Client: The target is a putative pterin-4-alpha-carbinolamine dehydratase from Acidobacteriota: MSDPLDSTQLNAALATLPGWSLQGNAIQRQFTITSFPDAVAVLTRLAFEAESVDHHPDFVLEYRRLTVRFWTHTANGVTQKDVDGARTAERLVGQYAVFEK

The starting antibody Fv, numbered sequentially along each chain, is: VH: QVQLVQSGAEVKKPGASVKVSCKASGYTFTDYFMNWMRQAPGQGLEWMGWILVRNGDATYADKFQGRVTFTLDTSISTAYMELSRLRSDDTAVYYCARLPTVDDKGSSAYWGQGTLVTVSS VL: DVVMTQSPLSLPVTLGQPASISCRSSQSVADSQGLNLLHWYLQKPGQSPQLLIYLASNRASGVPDRFSGSGSGTDFTLKISRVEAEDVGVYYCMQQLEVPLTFGQGTKLEIK

This is the structural model for those sequences.
């Protein structure tokens, strides 16, 4: 059972996840991957990871820009599972060439 | 090259305030928290708090709550720490720092050069 | 608050010999995925702290391989395989799991 993180817990998690921000009831980050096929590959690999842990992000893919958004519907907010998902996303994206913000 | 450059040393009287600046360069300022630490002469390091640069949300260690304020000017990539109602035991070197992260860029941490604040009558 | 306790607080070492510094936390500093949010810093005389080891066991950029970190949960160790003159200073462990962030008391390494 995942409880929503309070603001102190969330900020402690975000302090280790540069580029992620609280947007409404979710944490999200946009990545700009250097090629469209790699952006699709990242999305696909994230989809497999999400299925394996039964916790799924929202995705928006606009050409090479991939927005990944994590929140927990049953908590109406951000839980540790969302933070874990963001960490997985960083690991997978880190294997690809991306544009720096 | 990531750099954090702090304002110069200050001498203050008890009851005054001090504002220390920390100018960041070489990285995306808004992606990180900025931390503030202090170190009294001959003593260990003490965390004062942090500010999330993206939105200005600050957290202060209980000891400093009510006396310290963190602010930002993102147009010049600068963080500020203001400590009020100074006492002699606030004499310390004050540091800004970007602490390690868990991504592949977390292999480094960056500290400012320190700002000596001396509080004496 | 997570209390970080270092031992020893004073560490005189003969040049070329190994050194070991212990850091114990009052509660686990590992996150839900087992990642230890524990870092080691060296503050050389007159300087700002510099990162040596991050996430318990990873050497920071530019840090010689004679430095190593180990441990998990509540017990951590920093080792120097062969102490050199440039290693003189105060070593701090620091946890980043829980607010407030907290440091150990420091271990002053000196050459005998």
């Amino acid at each position: 059972m995942s409880d929503p993180l309070d603001s102190t817990q969330l900020n402690a998690a975000l302090a280790t996840l540069p580029g992620w921000s609280l947007q409404g009831n979710a944490i999200q980050r946009q990545f700009t991957i250097t090629s469209f096929p790699d952006a699709v590959a990242v999305l696909t690999r994230l989809a497999f990871e999400a299925e394996s842990v039964d916790h799924h992000p929202d995705f928006v893919l606009e050409y090479r820009r991939l927005t990944v958004r994590f929140w927990t519907h049953t908590a109406n907010g951000v839980t540790q599972k969302d933070v874990d998902g963001a960490r997985t996303a960083e690991r997978l994206v880190g294997q690809y060439a991306v544009f720096e913000k | 090259q990531v750099q954090l450059v702090q304002s110069g040393a200050e001498v203050k009287k008890p009851g005054a305030s001090v504002k220390v600046s920390c100018k960041a360069s070489g990285y995306t300022f808004t992606d990180y928290f900025m931390n503030w630490m202090r170190q009294a002469p001959g003593q260990g390091l003490e965390w004062m708090g942090w500010i999330l640069v993206r939105n200005g949300d600050a957290t202060y260690a209980d000891k400093f709550q009510g006396r310290v304020t963190f602010t930002l000017d993102t147009s010049i990539s600068t963080a500020y720490m203001e400590l009020s109602r100074l006492r002699s035991d606030d004499t310390a070197v004050y540091y800004c720092a970007r602490l390690p992260t868990v991504d592949d860029k977390g292999s480094s941490a960056y500290w400012g050069q320190g700002t000596l604040v001396t509080v004496s009558s | 608050d997570v209390v970080m306790t270092q031992s020893p607080l004073s560490l005189p070492v003969t040049l070329g010999q190994p050194a070991s510094i212990s850091c114990r936390s009052s509660q686990s500093v590992a996150d839900s995925q087992g990642l230890n949010l524990l870092h080691w810093y060296l503050q050389k005389p007159g300087q700002s702290p510099q990162l040596l080891i991050y996430l318990a066991s990873n050497r920071a950029s530019g840090v010689p391989d004679r430095f190593s970190g180990s441990g998990s949960g509540t017990d951590f160790t920093l080792k120097i395989s062969r102490v050199e003159a440039e290693d003189v200073g105060v070593y701090y462990c620091m946890q980043q799991l829980e607010v407030p962030l907290t440091f150990g008391q420091g271990t002053k390494l000196e050459i005998k």

Consultant: All structures and binding effects here are predictions rather than measurements, and may be mistaken.

Client: What does light-chain Q33L do?

Consultant: Light-chain Q33, in CDR-L1, rests against the target's D84. Leucine is expected to hurt, and the variant has no reliable placement on the target, so the contacts cannot say why. The starting design remains the template, meaning the best design so far, on which each variant is built.

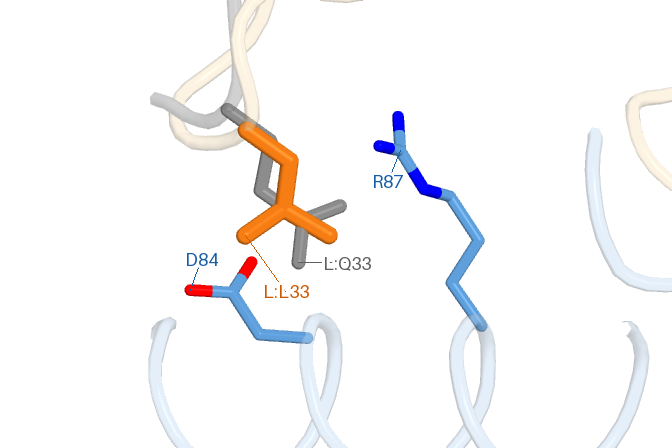
Light-chain Q33L is shown near target D84 and R87, with the old side chain gray, the new one orange and the target's residues blue. The close-ups each come from a single predicted structure, whose polar contacts are dashed; the text follows the consensus of the predictions, so the two can differ.

Client: What about heavy-chain Y32V with K105Y?

Consultant: Heavy-chain Y32 in CDR-H1 lies against target P18, while K105 in CDR-H3 has no steady partner. The pair is expected to hurt, and is dropped. Its binding geometry is uncertain. Aromatic rings stack well on proline, which valine may fail to replace, but either mutation could be responsible.

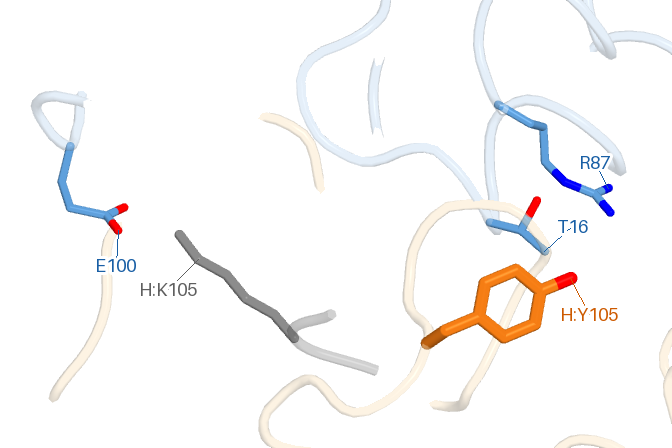
Heavy-chain K105Y is overlaid on the template's pose, with target T16, R87 and E100.

Client: And light-chain L37F?

Consultant: Light-chain L37, in CDR-L1, makes no consistent contact with the target. This mutation is expected to help, so it joins the template. The phenylalanine meets target T16, probably because its larger ring spans a gap that leucine leaves open.

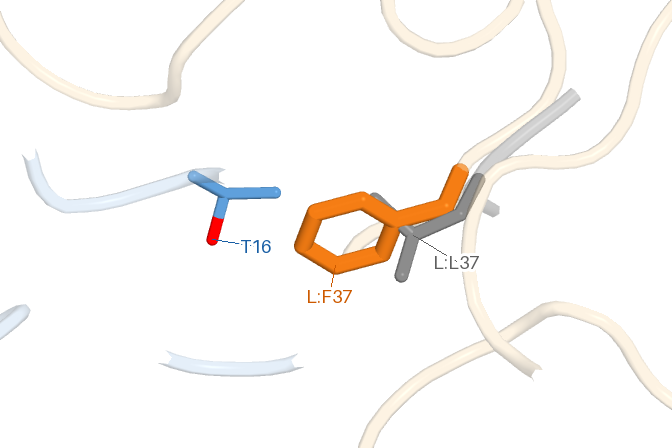
Light-chain L37F appears beside target T16.

Client: How does light-chain Q33G fare?

Consultant: In this template, light-chain Q33 leans on target D84 and hydrogen-bonds to its backbone. Glycine is expected to make little difference, so glutamine stays. The glycine only grazes D84, and light-chain D31 now sits near that same acidic residue. The glutamine's contacts seem to contribute little here.

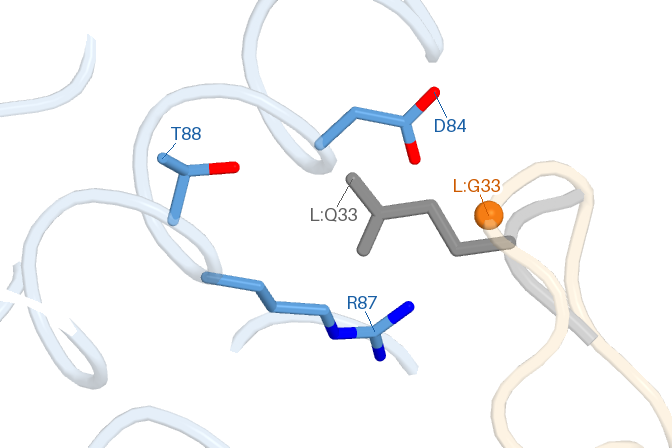
Light-chain Q33G is drawn with target D84, R87 and T88.

Client: What happens with heavy-chain F33Y?

Consultant: Heavy-chain F33 in CDR-H1 nestles against target N11, L14 and A15, on a helix. Tyrosine is expected to hurt badly, and the template keeps phenylalanine. No dependable pose emerges. The only addition is a hydroxyl, which may lack room or a hydrogen-bonding partner on this largely nonpolar patch.

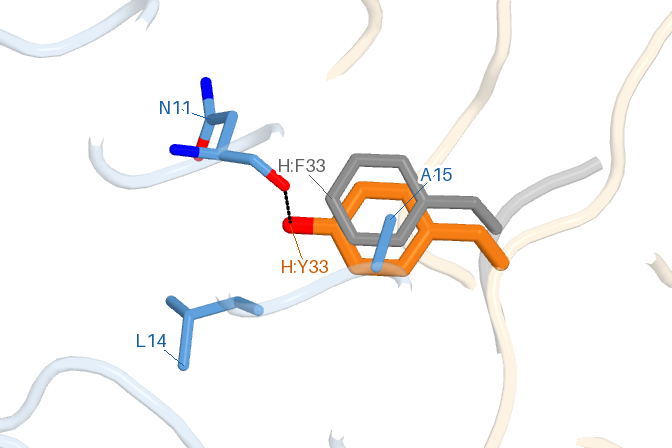
Heavy-chain F33Y is shown with target N11, L14 and A15.

Client: Suppose light-chain D31S and L97V come together.

Consultant: Light-chain D31 in CDR-L1 only brushes target R87 in this template, as L97 in CDR-L3 does target A12. Together the mutations are expected to hurt greatly, and neither is kept. The complex cannot be modelled with confidence. Losing a negative charge near arginine could matter, as could shortening the leucine, but such faint contacts do not explain the size of the effect.

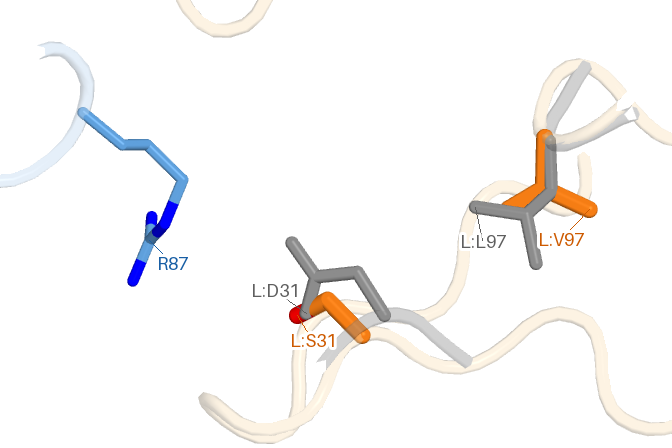
Light-chain D31S and L97V are superimposed on the template's pose, with target R87.

Client: What is the outlook for heavy-chain D104G?

Consultant: Heavy-chain D104, in CDR-H3, just reaches target G94. Glycine is expected to help and is carried forward. It lightly touches target E90, R91 and G94. Meanwhile, heavy-chain D103 is no longer close to target E90, and light-chain Q33 gains a hydrogen bond to target T88. Removing an acid and freeing the backbone may let the loop settle with less repulsion.

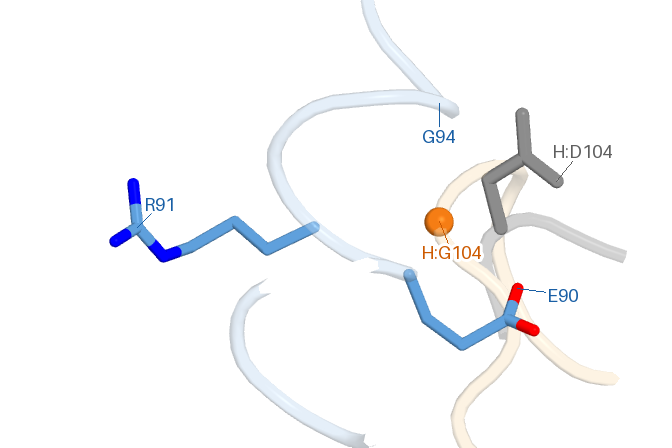
Heavy-chain D104G is pictured with target E90, R91 and G94.

Client: What does light-chain Q33L do on this template?

Consultant: Light-chain Q33 now contacts target D84 and hydrogen-bonds to its backbone and to target T88. The expected effect is neutral, leaving the template as it is. Leucine gives up the hydrogen bonds but still lies against D84. Those bonds may be worth little more than bonds to water. Since the same mutation is expected to hurt the starting design, its effect seems to depend on its surroundings.

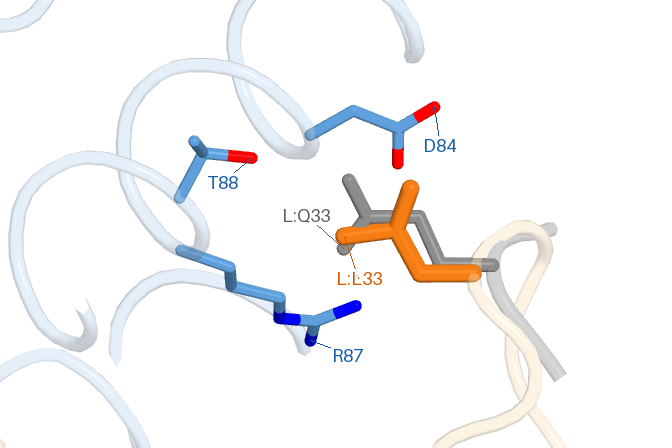
Light-chain Q33L appears with target D84, R87 and T88.

Client: And heavy-chain Y32L?

Consultant: This replaces the ring that sits on target P18. It is expected to hurt severely, so tyrosine stays. With no trustworthy pose the reason is an inference, but a branched aliphatic side chain probably cannot match the flat face that tyrosine offers proline.

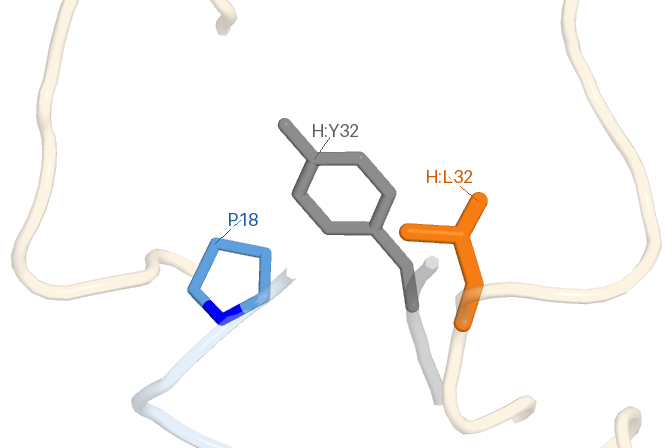
Heavy-chain Y32L is drawn beside target P18.

Client: How about heavy-chain F33Y with V102D?

Consultant: Heavy-chain F33 covers target N11, L14 and A15. Heavy-chain V102, in CDR-H3, touches target T16, L17 and R87, and its backbone hydrogen-bonds to that of T16. This variant is expected to hurt a great deal and is set aside. Its placement is unresolved. Burying a charge where valine sits could be costly, but F33Y alone is already very unfavorable, so the share due to V102D is unknown.

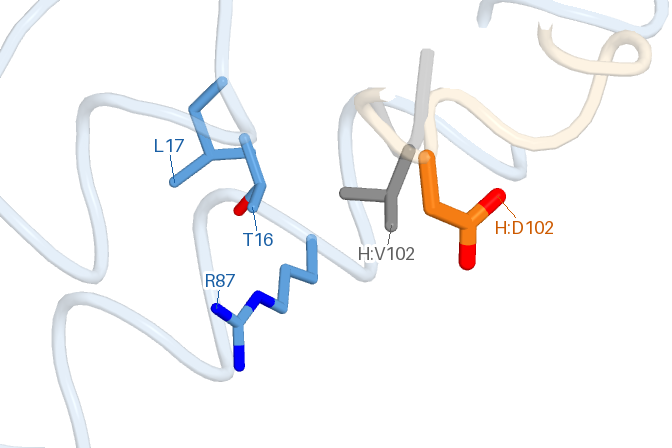
Heavy-chain V102D is laid over the template's pose, with target T16, L17 and R87.

Client: What if heavy-chain D103S accompanies light-chain Q33L?

Consultant: Heavy-chain D103 in CDR-H3 skims target T16, P18 and E90, while light-chain Q33 has its hydrogen bonds to target D84 and T88. The combination is expected to help, and both mutations enter the template. The serine has no steady contact, the leucine stays against D84, and heavy-chain K105 gains a hydrogen bond to the backbone of target Y96. Because Q33L alone is neutral on the same template, D103S likely makes the difference, perhaps by removing negative charge near E90.

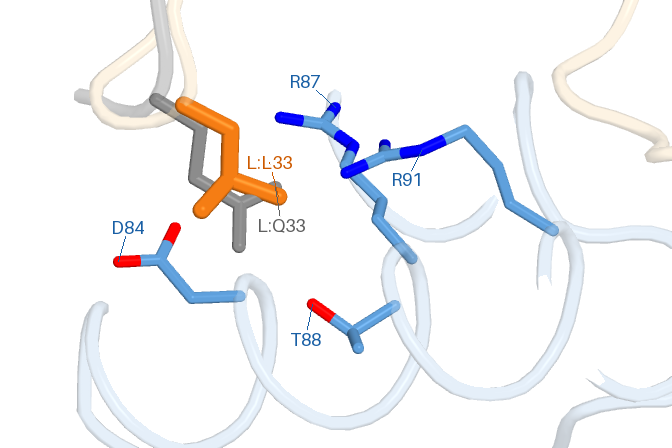
Light-chain Q33L is shown with target D84, R87, T88 and R91.

Client: What comes of heavy-chain L52N?

Consultant: Heavy-chain L52, in CDR-H2, has only a glancing contact with target N11. Asparagine is expected to help, and the template takes it. It hydrogen-bonds to N11, plausibly because amides offer each other both donors and acceptors. Elsewhere, heavy-chain D31 gains contact and a backbone hydrogen bond with target G19, while light-chain V99 comes away from target T8.

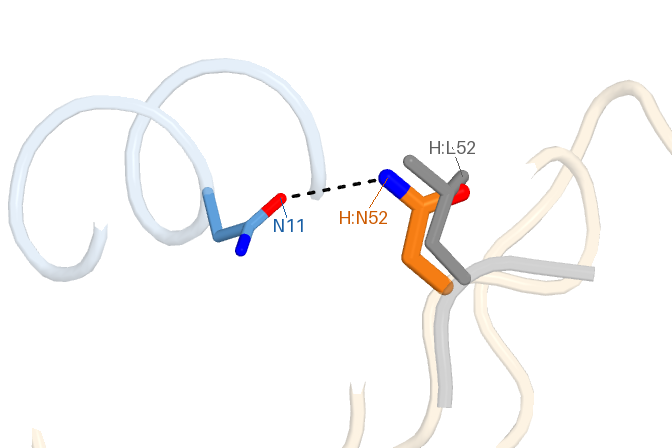
Heavy-chain L52N is pictured next to target N11.

Client: And heavy-chain S103T with light-chain L33F?

Consultant: Heavy-chain S103 hardly reaches target E90, and light-chain L33 rests on target D84. These mutations are expected to hurt, so the template is unchanged. The threonine meets target P18 and the phenylalanine still touches D84. However, heavy-chain V102 loses target R87 and R91, and light-chain S32 loses its hydrogen bond to D84. Extra bulk at either site may push those neighbors off the helix.

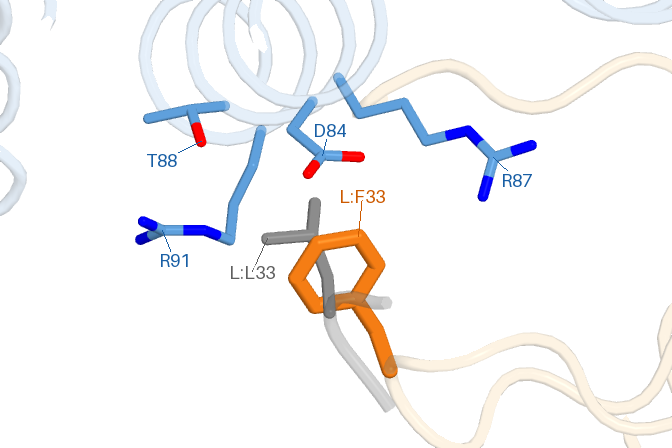
Light-chain L33F appears with target D84, R87, T88 and R91.

Client: What about light-chain E98Q?

Consultant: Light-chain E98, in CDR-L3, has no lasting contact with the target. The mutation is expected neither to help nor to hurt, and is left out. Glutamine finds no partner either, so this charge is probably too remote to matter.

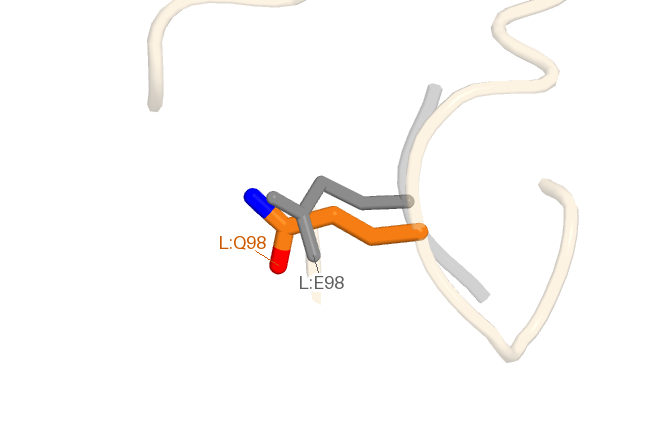
Light-chain E98Q is shown with no target residue near enough to draw.

Client: How does light-chain F37L compare with the template?

Consultant: Light-chain F37 now lies against target T16 and R87. Going back to leucine is expected to hurt, so the ring stays. Leucine holds neither contact, and heavy-chain V102 loses target R91, although light-chain S32 picks up contact with target Q80. This agrees with the forward mutation and suggests that the ring's reach matters.

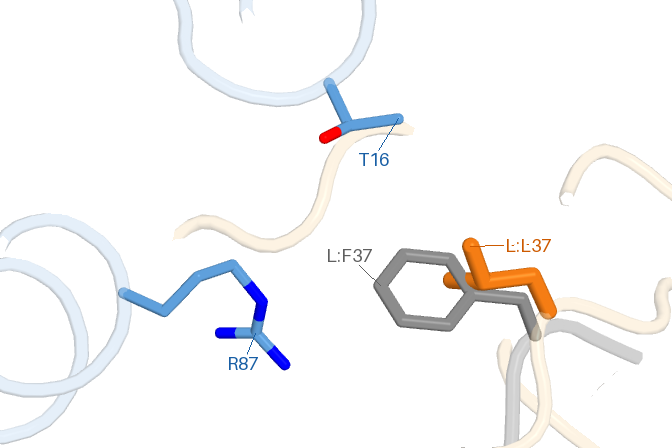
Light-chain F37L is drawn with target T16 and R87.

Client: What do heavy-chain N52Q and T101H do together?

Consultant: Heavy-chain N52 hydrogen-bonds to target N11, and T101 in CDR-H3 sits against target T16 and P18. The pair is expected to help and becomes part of the template. Both new residues keep the same partners, so the contacts offer no clear explanation. Glutamine may reach N11 more comfortably, or histidine may cover P18 better, but neither can be credited separately.

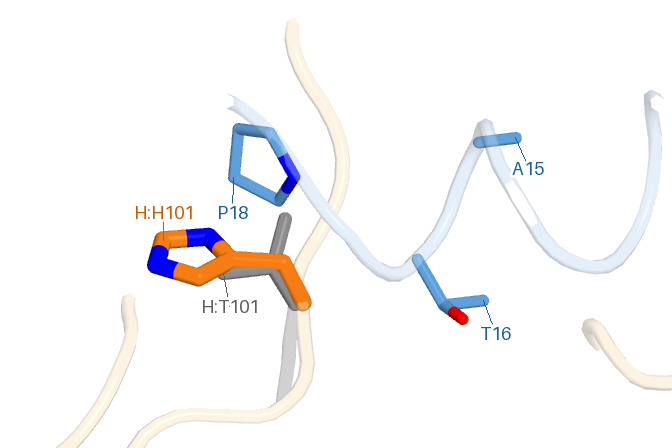
Heavy-chain T101H is pictured with target A15, T16 and P18.

Client: Which design comes out best overall?

Consultant: That latest template, which is predicted to bind far better than the start. It carries heavy-chain L52Q, T101H, D103S and D104G, with light-chain Q33L and L37F, and its interface is modelled with confidence.

Its sequence is: VH: QVQLVQSGAEVKKPGASVKVSCKASGYTFTDYFMNWMRQAPGQGLEWMGWIQVRNGDATYADKFQGRVTFTLDTSISTAYMELSRLRSDDTAVYYCARLPHVSGKGSSAYWGQGTLVTVSS VL: DVVMTQSPLSLPVTLGQPASISCRSSQSVADSLGLNFLHWYLQKPGQSPQLLIYLASNRASGVPDRFSGSGSGTDFTLKISRVEAEDVGVYYCMQQLEVPLTFGQGTKLEIK

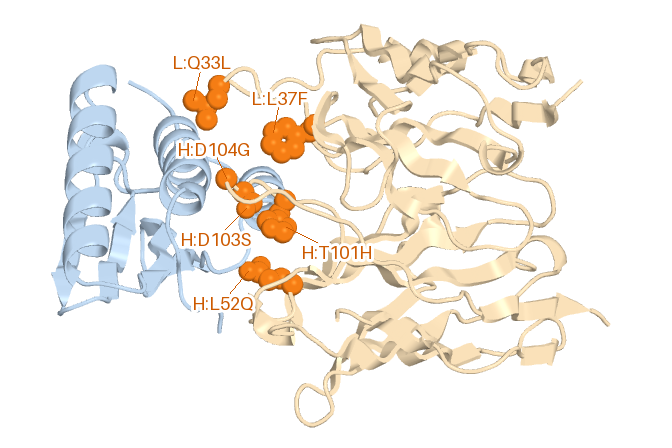
The whole final complex has the target in pale blue and the binder in pale orange, with side chains that differ from the start as orange spheres.

Client: So what does this target want from a binder?

Consultant: The predictions favor aromatic rings along the target's stretch from N11 to P18: heavy-chain F33 against N11, L14 and A15, heavy-chain Y32 on P18, and light-chain F37 bridging T16 and R87. They also favor an amide at heavy-chain position 52 to hydrogen-bond with target N11.

In heavy-chain CDR-H3, the preferred arrangement has H101 over target T16 and P18, with V102 bonded to the T16 backbone and lying against R87 and R91. Small, uncharged residues suit heavy-chain positions 103 and 104, near target E90. In the final model, heavy-chain G104 hydrogen-bonds to the E90 backbone, and heavy-chain K105 to the backbone of target G94 and Y96.

Light-chain D31 forms a salt bridge with target R87, and light-chain S32 hydrogen-bonds to target Q80 and D84, though no variant isolates either. Light-chain position 33 is more permissive, depending on its surroundings.

The predictions argue against a hydroxyl on heavy-chain F33, leucine in place of the ring at heavy-chain 32 or light-chain 37, and acids at heavy-chain 103 and 104. On the evidence of paired mutations only, they also disfavor trimming light-chain D31 and L97 together, or enlarging heavy-chain S103 and light-chain L33 together.